# Variants of a minibinder against Cmr5

The target is the CRISPR type III-B/RAMP module-associated protein Cmr5 from Tistrella.

Target sequence: MTTTPSLDMLRAKHAYEAVKTVTGAQLVDYKRAARQMPARVLTNGIGQALAMLMRDGADQAKPDEASKLLCCHLTRWLTDGATPHPFRLAAGEALIEQLIAGNQELFVWMQRETLAYLGWLKTFAEAGISAGEGGADEGK

Starting binder: MSLDQIRIAFLILLEYGNYKALEKLKEKKAEELKDDPEVYKEFLEIVKDIDRMAAAQIAANGGHN

Modelled complex:
């Protein structure tokens, strides 16, 4: 590398590693969730979009695994301490509370960063990245 | 997705040795870009560079071909 990795390179590498954790059996639903999330962020705002993702993934009766994975991937990126993010945020349920208590600069950053990161997640998921290529076909 | 971002995606797939995903992404982006001749020309130069790197990486790893 001729210079320090760009933020976009760091974002893309993080997203590749995230999608790599998704099994082949989960990939179809994960791609759907990643494709739908940008519109939800733009329509409802990042706070409501993340809250719904967290709720769907943690549903006691019927947890949605794709929502759980996507939520995990987004929140880990947004709170990643190794990346020079302009905000230091706590993960988990506290993330939404910090957004609500924060200013417009935090809101704009979180929304923009989520959308940029989702672009990389979508790209790698559509390229067929998964924990095991053809994981559903590997025989359990 | 800009040409710079496409290069980033290819380099990451090379770094992790994911040649299957690399070929799939090349095909997908070629189809998306083929109708813009100037951009497509630059895209093909990126692919040439990536193919050279992939061949060298495969040769260094004992020639899995």

All structures, and all calls on whether an edit helps, hurts or preserves binding, are computed rather than measured.

## Ala9Trp and Ile12Tyr

Ala9Trp with Ile12Tyr brings a large predicted loss in binding against the starting design, the initial reference. On the binder's first helix, Ala9 touches target Phe124, while Ile12 sits among target Met9, Ala12, Lys13, Tyr16 and Phe124. The variant cannot be placed reliably, perhaps because there is no room for two added aromatic side chains.

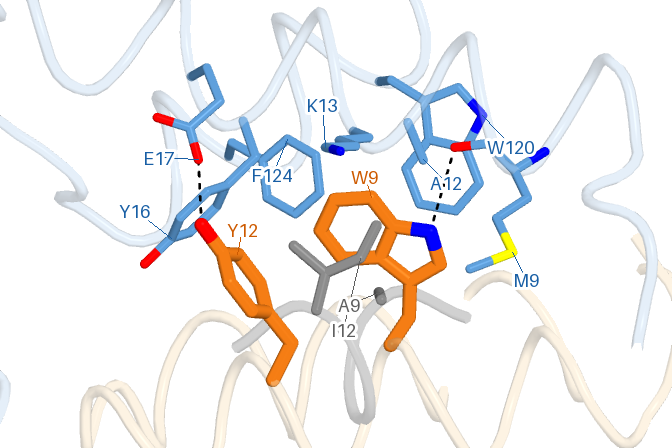
Ile12Tyr and Ala9Trp, with old side chains gray, new ones orange, and target residues including Met9, Tyr16 and Phe124 blue. Only one of the repeated predictions is pictured each time, with dashes for its possible hydrogen bonds; only those that persist from model to model count as bonds in the text.

## Gln5Glu, Ile12Val and Tyr16Met

If Gln5Glu, Ile12Val and Tyr16Met are introduced, predicted binding hardly changes, and the reference stays. Binder positions 5 and 16 lose their hydrogen bonds to target Asp8 and Glu17, respectively, and Val12 no longer reaches target Met9. These contacts do not explain the even result.

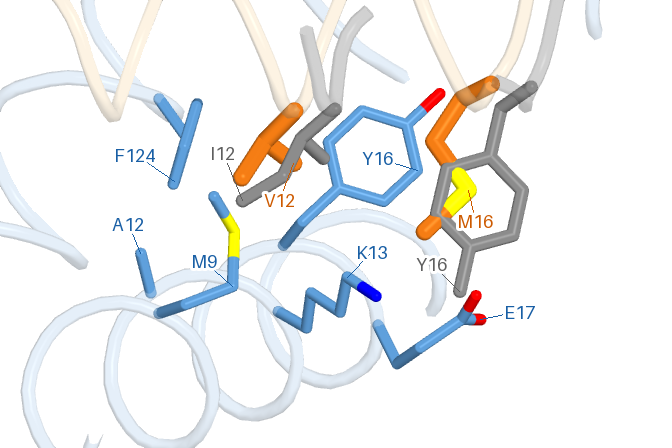
Ile12Val and Tyr16Met beside target Met9, Lys13, Tyr16 and Glu17.

## Ile12Val and Ala56Pro

The binder with Ile12Val and Ala56Pro is a stronger predicted hit and becomes the reference. Val12 keeps target Ala12, Lys13, Tyr16 and Phe124, while binder Leu11 takes over the contact with target Met9. Position 56, in the third helix, makes no lasting contact either way. The smaller valine may seat better, but the two edits are not tested separately.

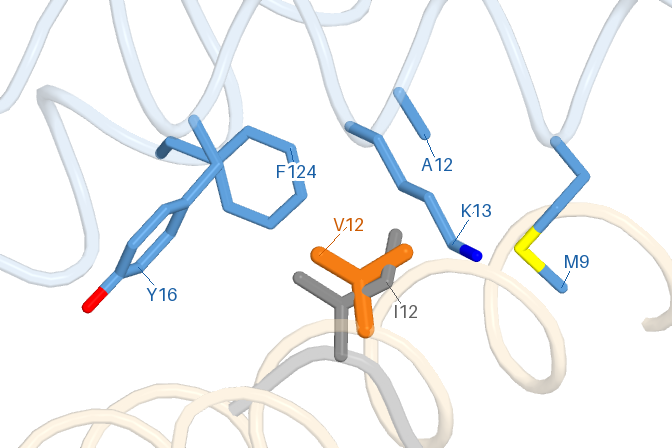
Ile12Val among target Met9, Ala12, Lys13, Tyr16 and Phe124.

## Val12Gln and Tyr16Arg

The predicted consequence of Val12Gln and Tyr16Arg is a large loss of binding, with no dependable model of the complex. Glutamine would put a polar amide into valine's largely nonpolar site. Arginine removes the ring that lies against target Tyr16 and Glu17, and might be repelled by target Lys13.

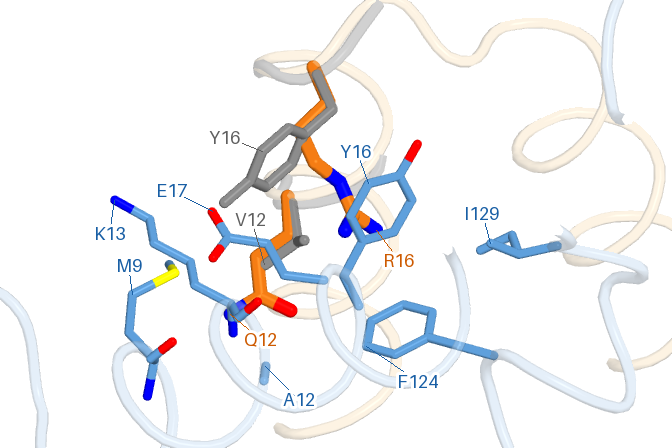
Val12Gln and Tyr16Arg overlaid on the reference pose, with target Lys13, Tyr16, Glu17 and Phe124.

## Leu13Met, Asn18Arg and Lys24Thr

If Leu13Met, Asn18Arg and Lys24Thr go in, binding is expected to suffer badly. In the binder's loop, Arg18 keeps the hydrogen bond to target Tyr16 and adds one to the backbone of target Gly135. However, Met13 loses target Tyr16, Thr24 loses target Ala127, and binder Ala9 and Val12 shed contacts too. The loosened packing probably outweighs the new bond.

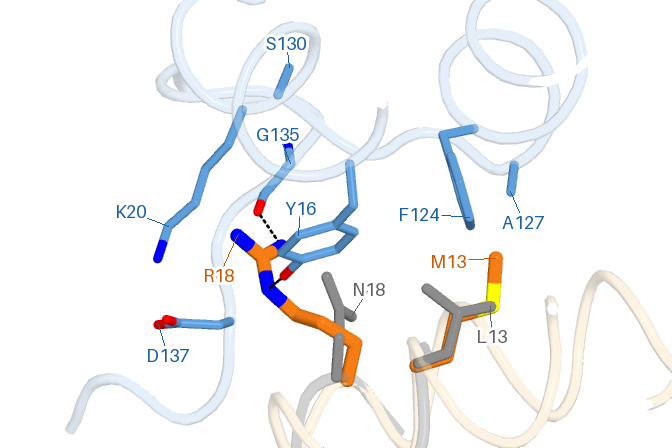
Asn18Arg and Leu13Met with target Tyr16, Phe124 and Gly135.

## Ala9Val and Val12Phe

With Ala9Val and Val12Phe, the binder is predicted to be far weaker than the reference, and it finds no convincing placement. Both original side chains rest against target Phe124. Enlarging this pair again suggests crowding, although neither edit can be blamed alone.

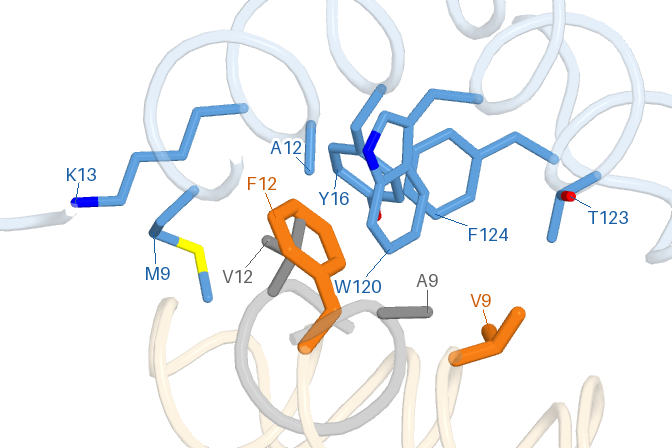
Val12Phe and Ala9Val with target Ala12, Tyr16, Trp120 and Phe124.

## Ser2Thr and Glu27Leu

Ser2Thr and Glu27Leu make no real difference to predicted binding and are not kept. Position 2, in the binder's opening loop, and position 27, on its second helix, have no persistent target contact before or after.

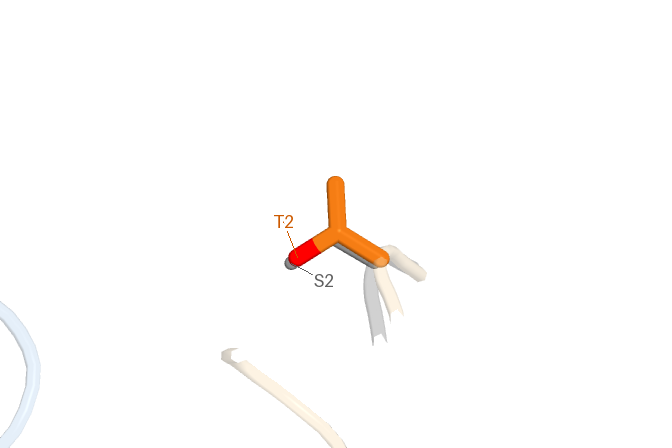
Ser2Thr, with no target residue near enough to draw.

## Leu13Ala, Glu15Lys and Lys24His

If Leu13Ala, Glu15Lys and Lys24His are introduced, the computed verdict is severely impaired binding, with no trustworthy pose. Alanine removes most of a side chain that meets target Tyr16 and Phe124. Glu15Lys reverses the charge that forms a salt bridge with target Lys13, and histidine replaces the lysine touching target Ala127. Any of these could contribute.

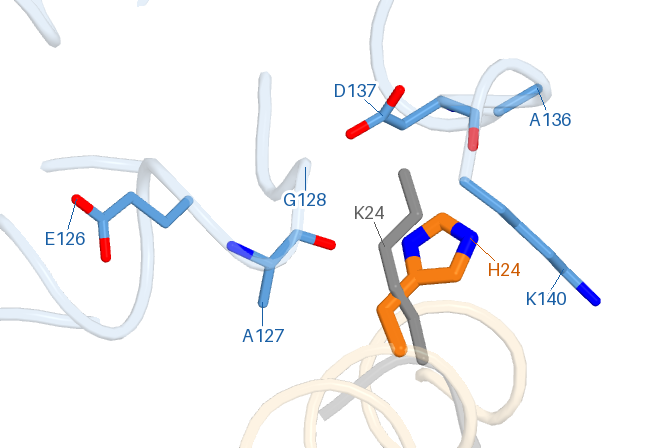
Lys24His near target Glu126, Ala127 and Gly128.

## Lys20Asn

The binder with Lys20Asn is predicted to be comparable to the reference, which stays. Neither side chain at this second-helix position engages the target consistently, so the charge appears dispensable.

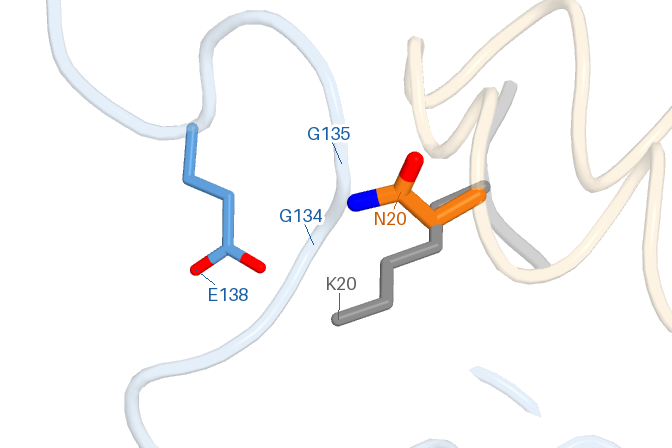
Lys20Asn with target Gly134, Gly135 and Glu138.

## Gln5Glu and Tyr16Met

For Gln5Glu and Tyr16Met, the modelled effect on binding is a loss. Glu5 still touches target Trp120 but gives up the hydrogen bond to target Asp8, a poor partner for another acid. Met16 contacts target Lys13 and Tyr16 but has no hydroxyl to offer target Glu17. The same pair looks neutral alongside Ile12Val against the starting design, so valine may mask its cost there.

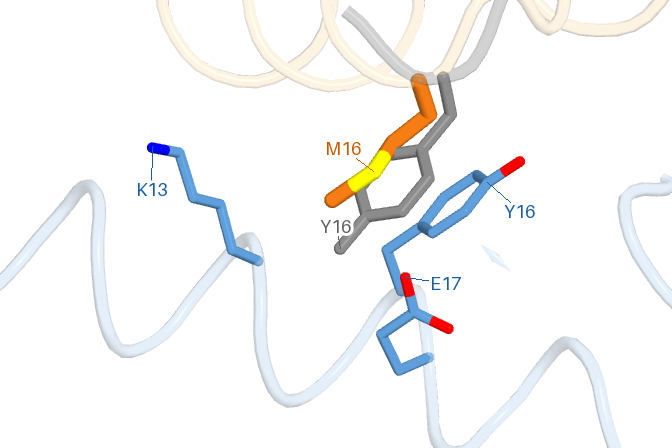
Tyr16Met facing target Lys13, Tyr16 and Glu17.

## Gln5Phe, Lys28Leu and Pro56Ala

If Gln5Phe, Lys28Leu and Pro56Ala are made together, predicted binding improves, and all three enter the reference. Phe5 trades the hydrogen bond to target Asp8 for packing across target Gly119, Trp120 and Thr123, while binder Met1 loses its hold on the latter two. Leu28 lies against target Glu126, as lysine does. Ala56 remains off the interface, though alanine generally suits a helix better than proline. This variant alone cannot assign the credit.

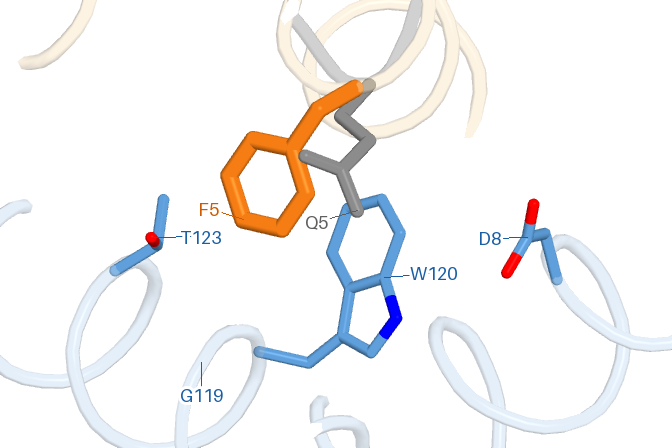
Gln5Phe with target Asp8, Gly119, Trp120 and Thr123.

## Leu28Ile

Leu28Ile has little consequence for predicted binding, so leucine stays. Both isomers touch target Glu126. Binder Glu32 now sits close to that same acidic residue, with no evident net penalty.

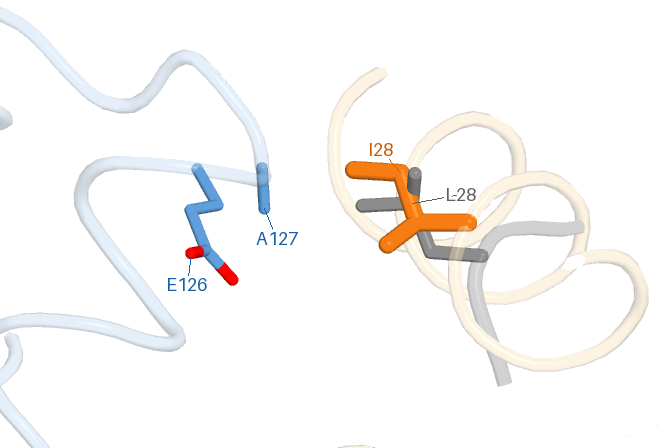
Leu28Ile beside target Glu126 and Ala127.

## Ala21Arg

If Ala21Arg is introduced, binding is predicted to weaken. Ala21, on the second helix, simply touches target Ile129. Arginine adds salt bridges to target Glu133 and Glu138 and a hydrogen bond to the backbone of target Ala127, but binder Leu28 loses target Glu126. The bulky side chain may shift the helix, and salt bridges near the target's chain end may repay little.

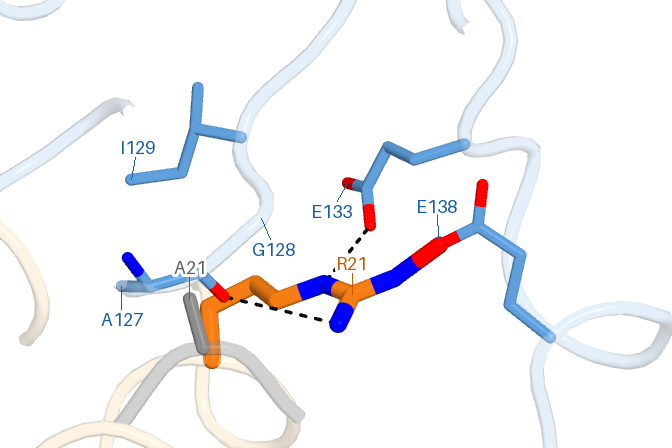
Ala21Arg with target Ala127, Ile129, Glu133 and Glu138.

## Phe5Gln

The binder with Phe5Gln is a stronger predicted hit and becomes the reference. Gln5 touches target Trp120 without regaining the hydrogen bond to target Asp8, and binder Met1 returns to target Trp120 and Thr123. Phenylalanine probably competes with methionine for that surface. The earlier three-edit gain therefore seems to come from Lys28Leu, Pro56Ala or both.

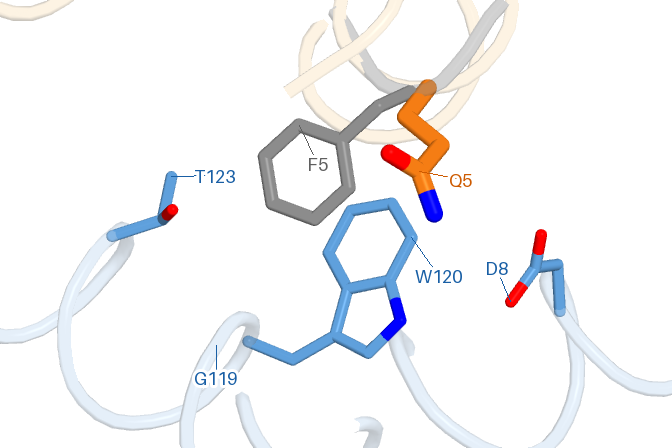
Phe5Gln with target Asp8, Gly119, Trp120 and Thr123.

## Lys24Asn

Lys24Asn makes essentially no difference to computed binding and is not carried forward. Asparagine keeps the contact with target Ala127 and hydrogen-bonds to its backbone. Binder Leu13 and Leu25 gain contacts with target Ile129 and Ala127, respectively, while binder Ile8 loses target Asp8. These shifts may cancel out.

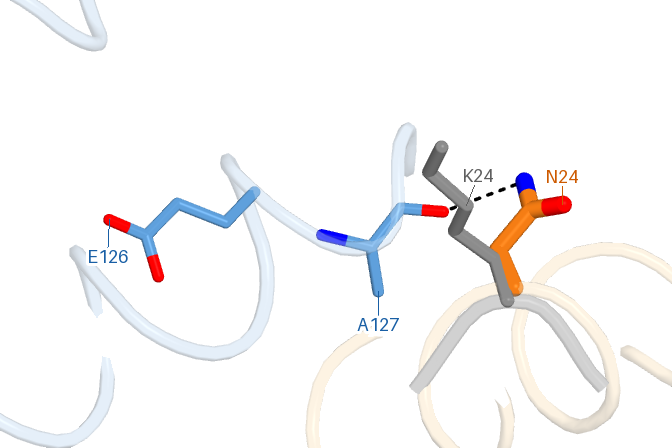
Lys24Asn next to target Glu126 and Ala127.

## Ile8Val, Leu11Val and Val12Met

If Ile8Val, Leu11Val and Val12Met are combined, predicted binding falls sharply. The shorter Val8 loses target Asp8, and Val11 loses target Met9. Met12 keeps valine's partners, but binder Ala9 and Leu13 leave target Phe124, and binder Glu15 loses its salt bridge to target Lys13. A longer central side chain with shortened neighbours may tilt the helix away.

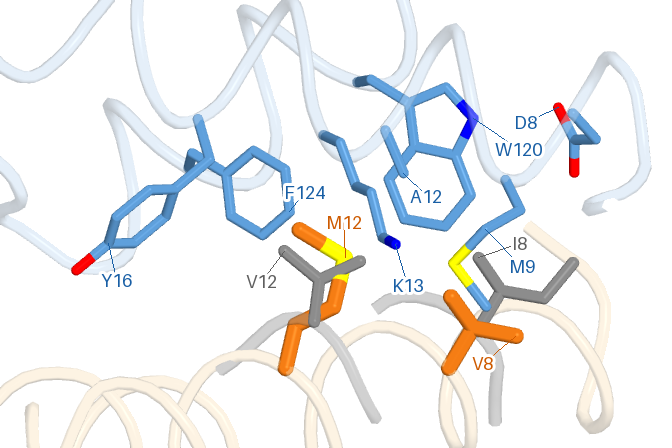
Val12Met and Ile8Val with target Asp8, Met9, Lys13 and Phe124.

## The resulting design

The best design overall is the reference reached with Phe5Gln. It differs from the start only by Ile12Val and Lys28Leu, is predicted to bind far better, and has a confidently modelled interface.

Final binder: MSLDQIRIAFLVLLEYGNYKALEKLKELKAEELKDDPEVYKEFLEIVKDIDRMAAAQIAANGGHN

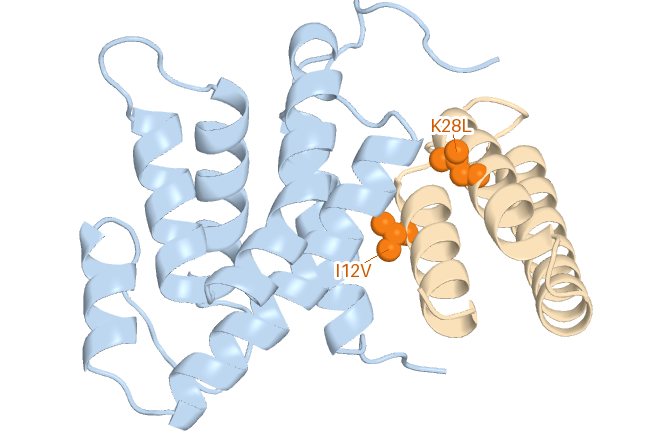
The whole final complex, with target pale blue, binder pale orange, and the side chains changed by Ile12Val and Lys28Leu as orange spheres.

## What this target wants

The predictions favor a closely fitting, nonpolar face on the binder's first helix. Small Ala9 and compact Val12 sit against target Phe124, flanked by the larger Ile8, Leu11 and Leu13, which cover target Met9, Trp120 and Tyr16. Around that face, they favor an acid at binder position 15 for target Lys13, tyrosine at 16 for target Glu17, and asparagine at 18 for target Tyr16. Glutamine at 5 leaves room for binder Met1 on target Trp120.

On the second helix, the favored residues are a small alanine at 21 and leucine or isoleucine at 28, with Leu25 resting on target Thr123. Binder positions 2, 20 and 27 tolerate the edits tried, and 24 accepts lysine or asparagine.

The predictions argue against enlarging positions 9 and 12 together, making 12 polar, trimming the nonpolar flanks or reversing the charge at 15, although those warnings all come from combined edits. Single edits argue against phenylalanine at 5 and arginine at 21, each of which gains contacts of its own while another binder residue loses its hold.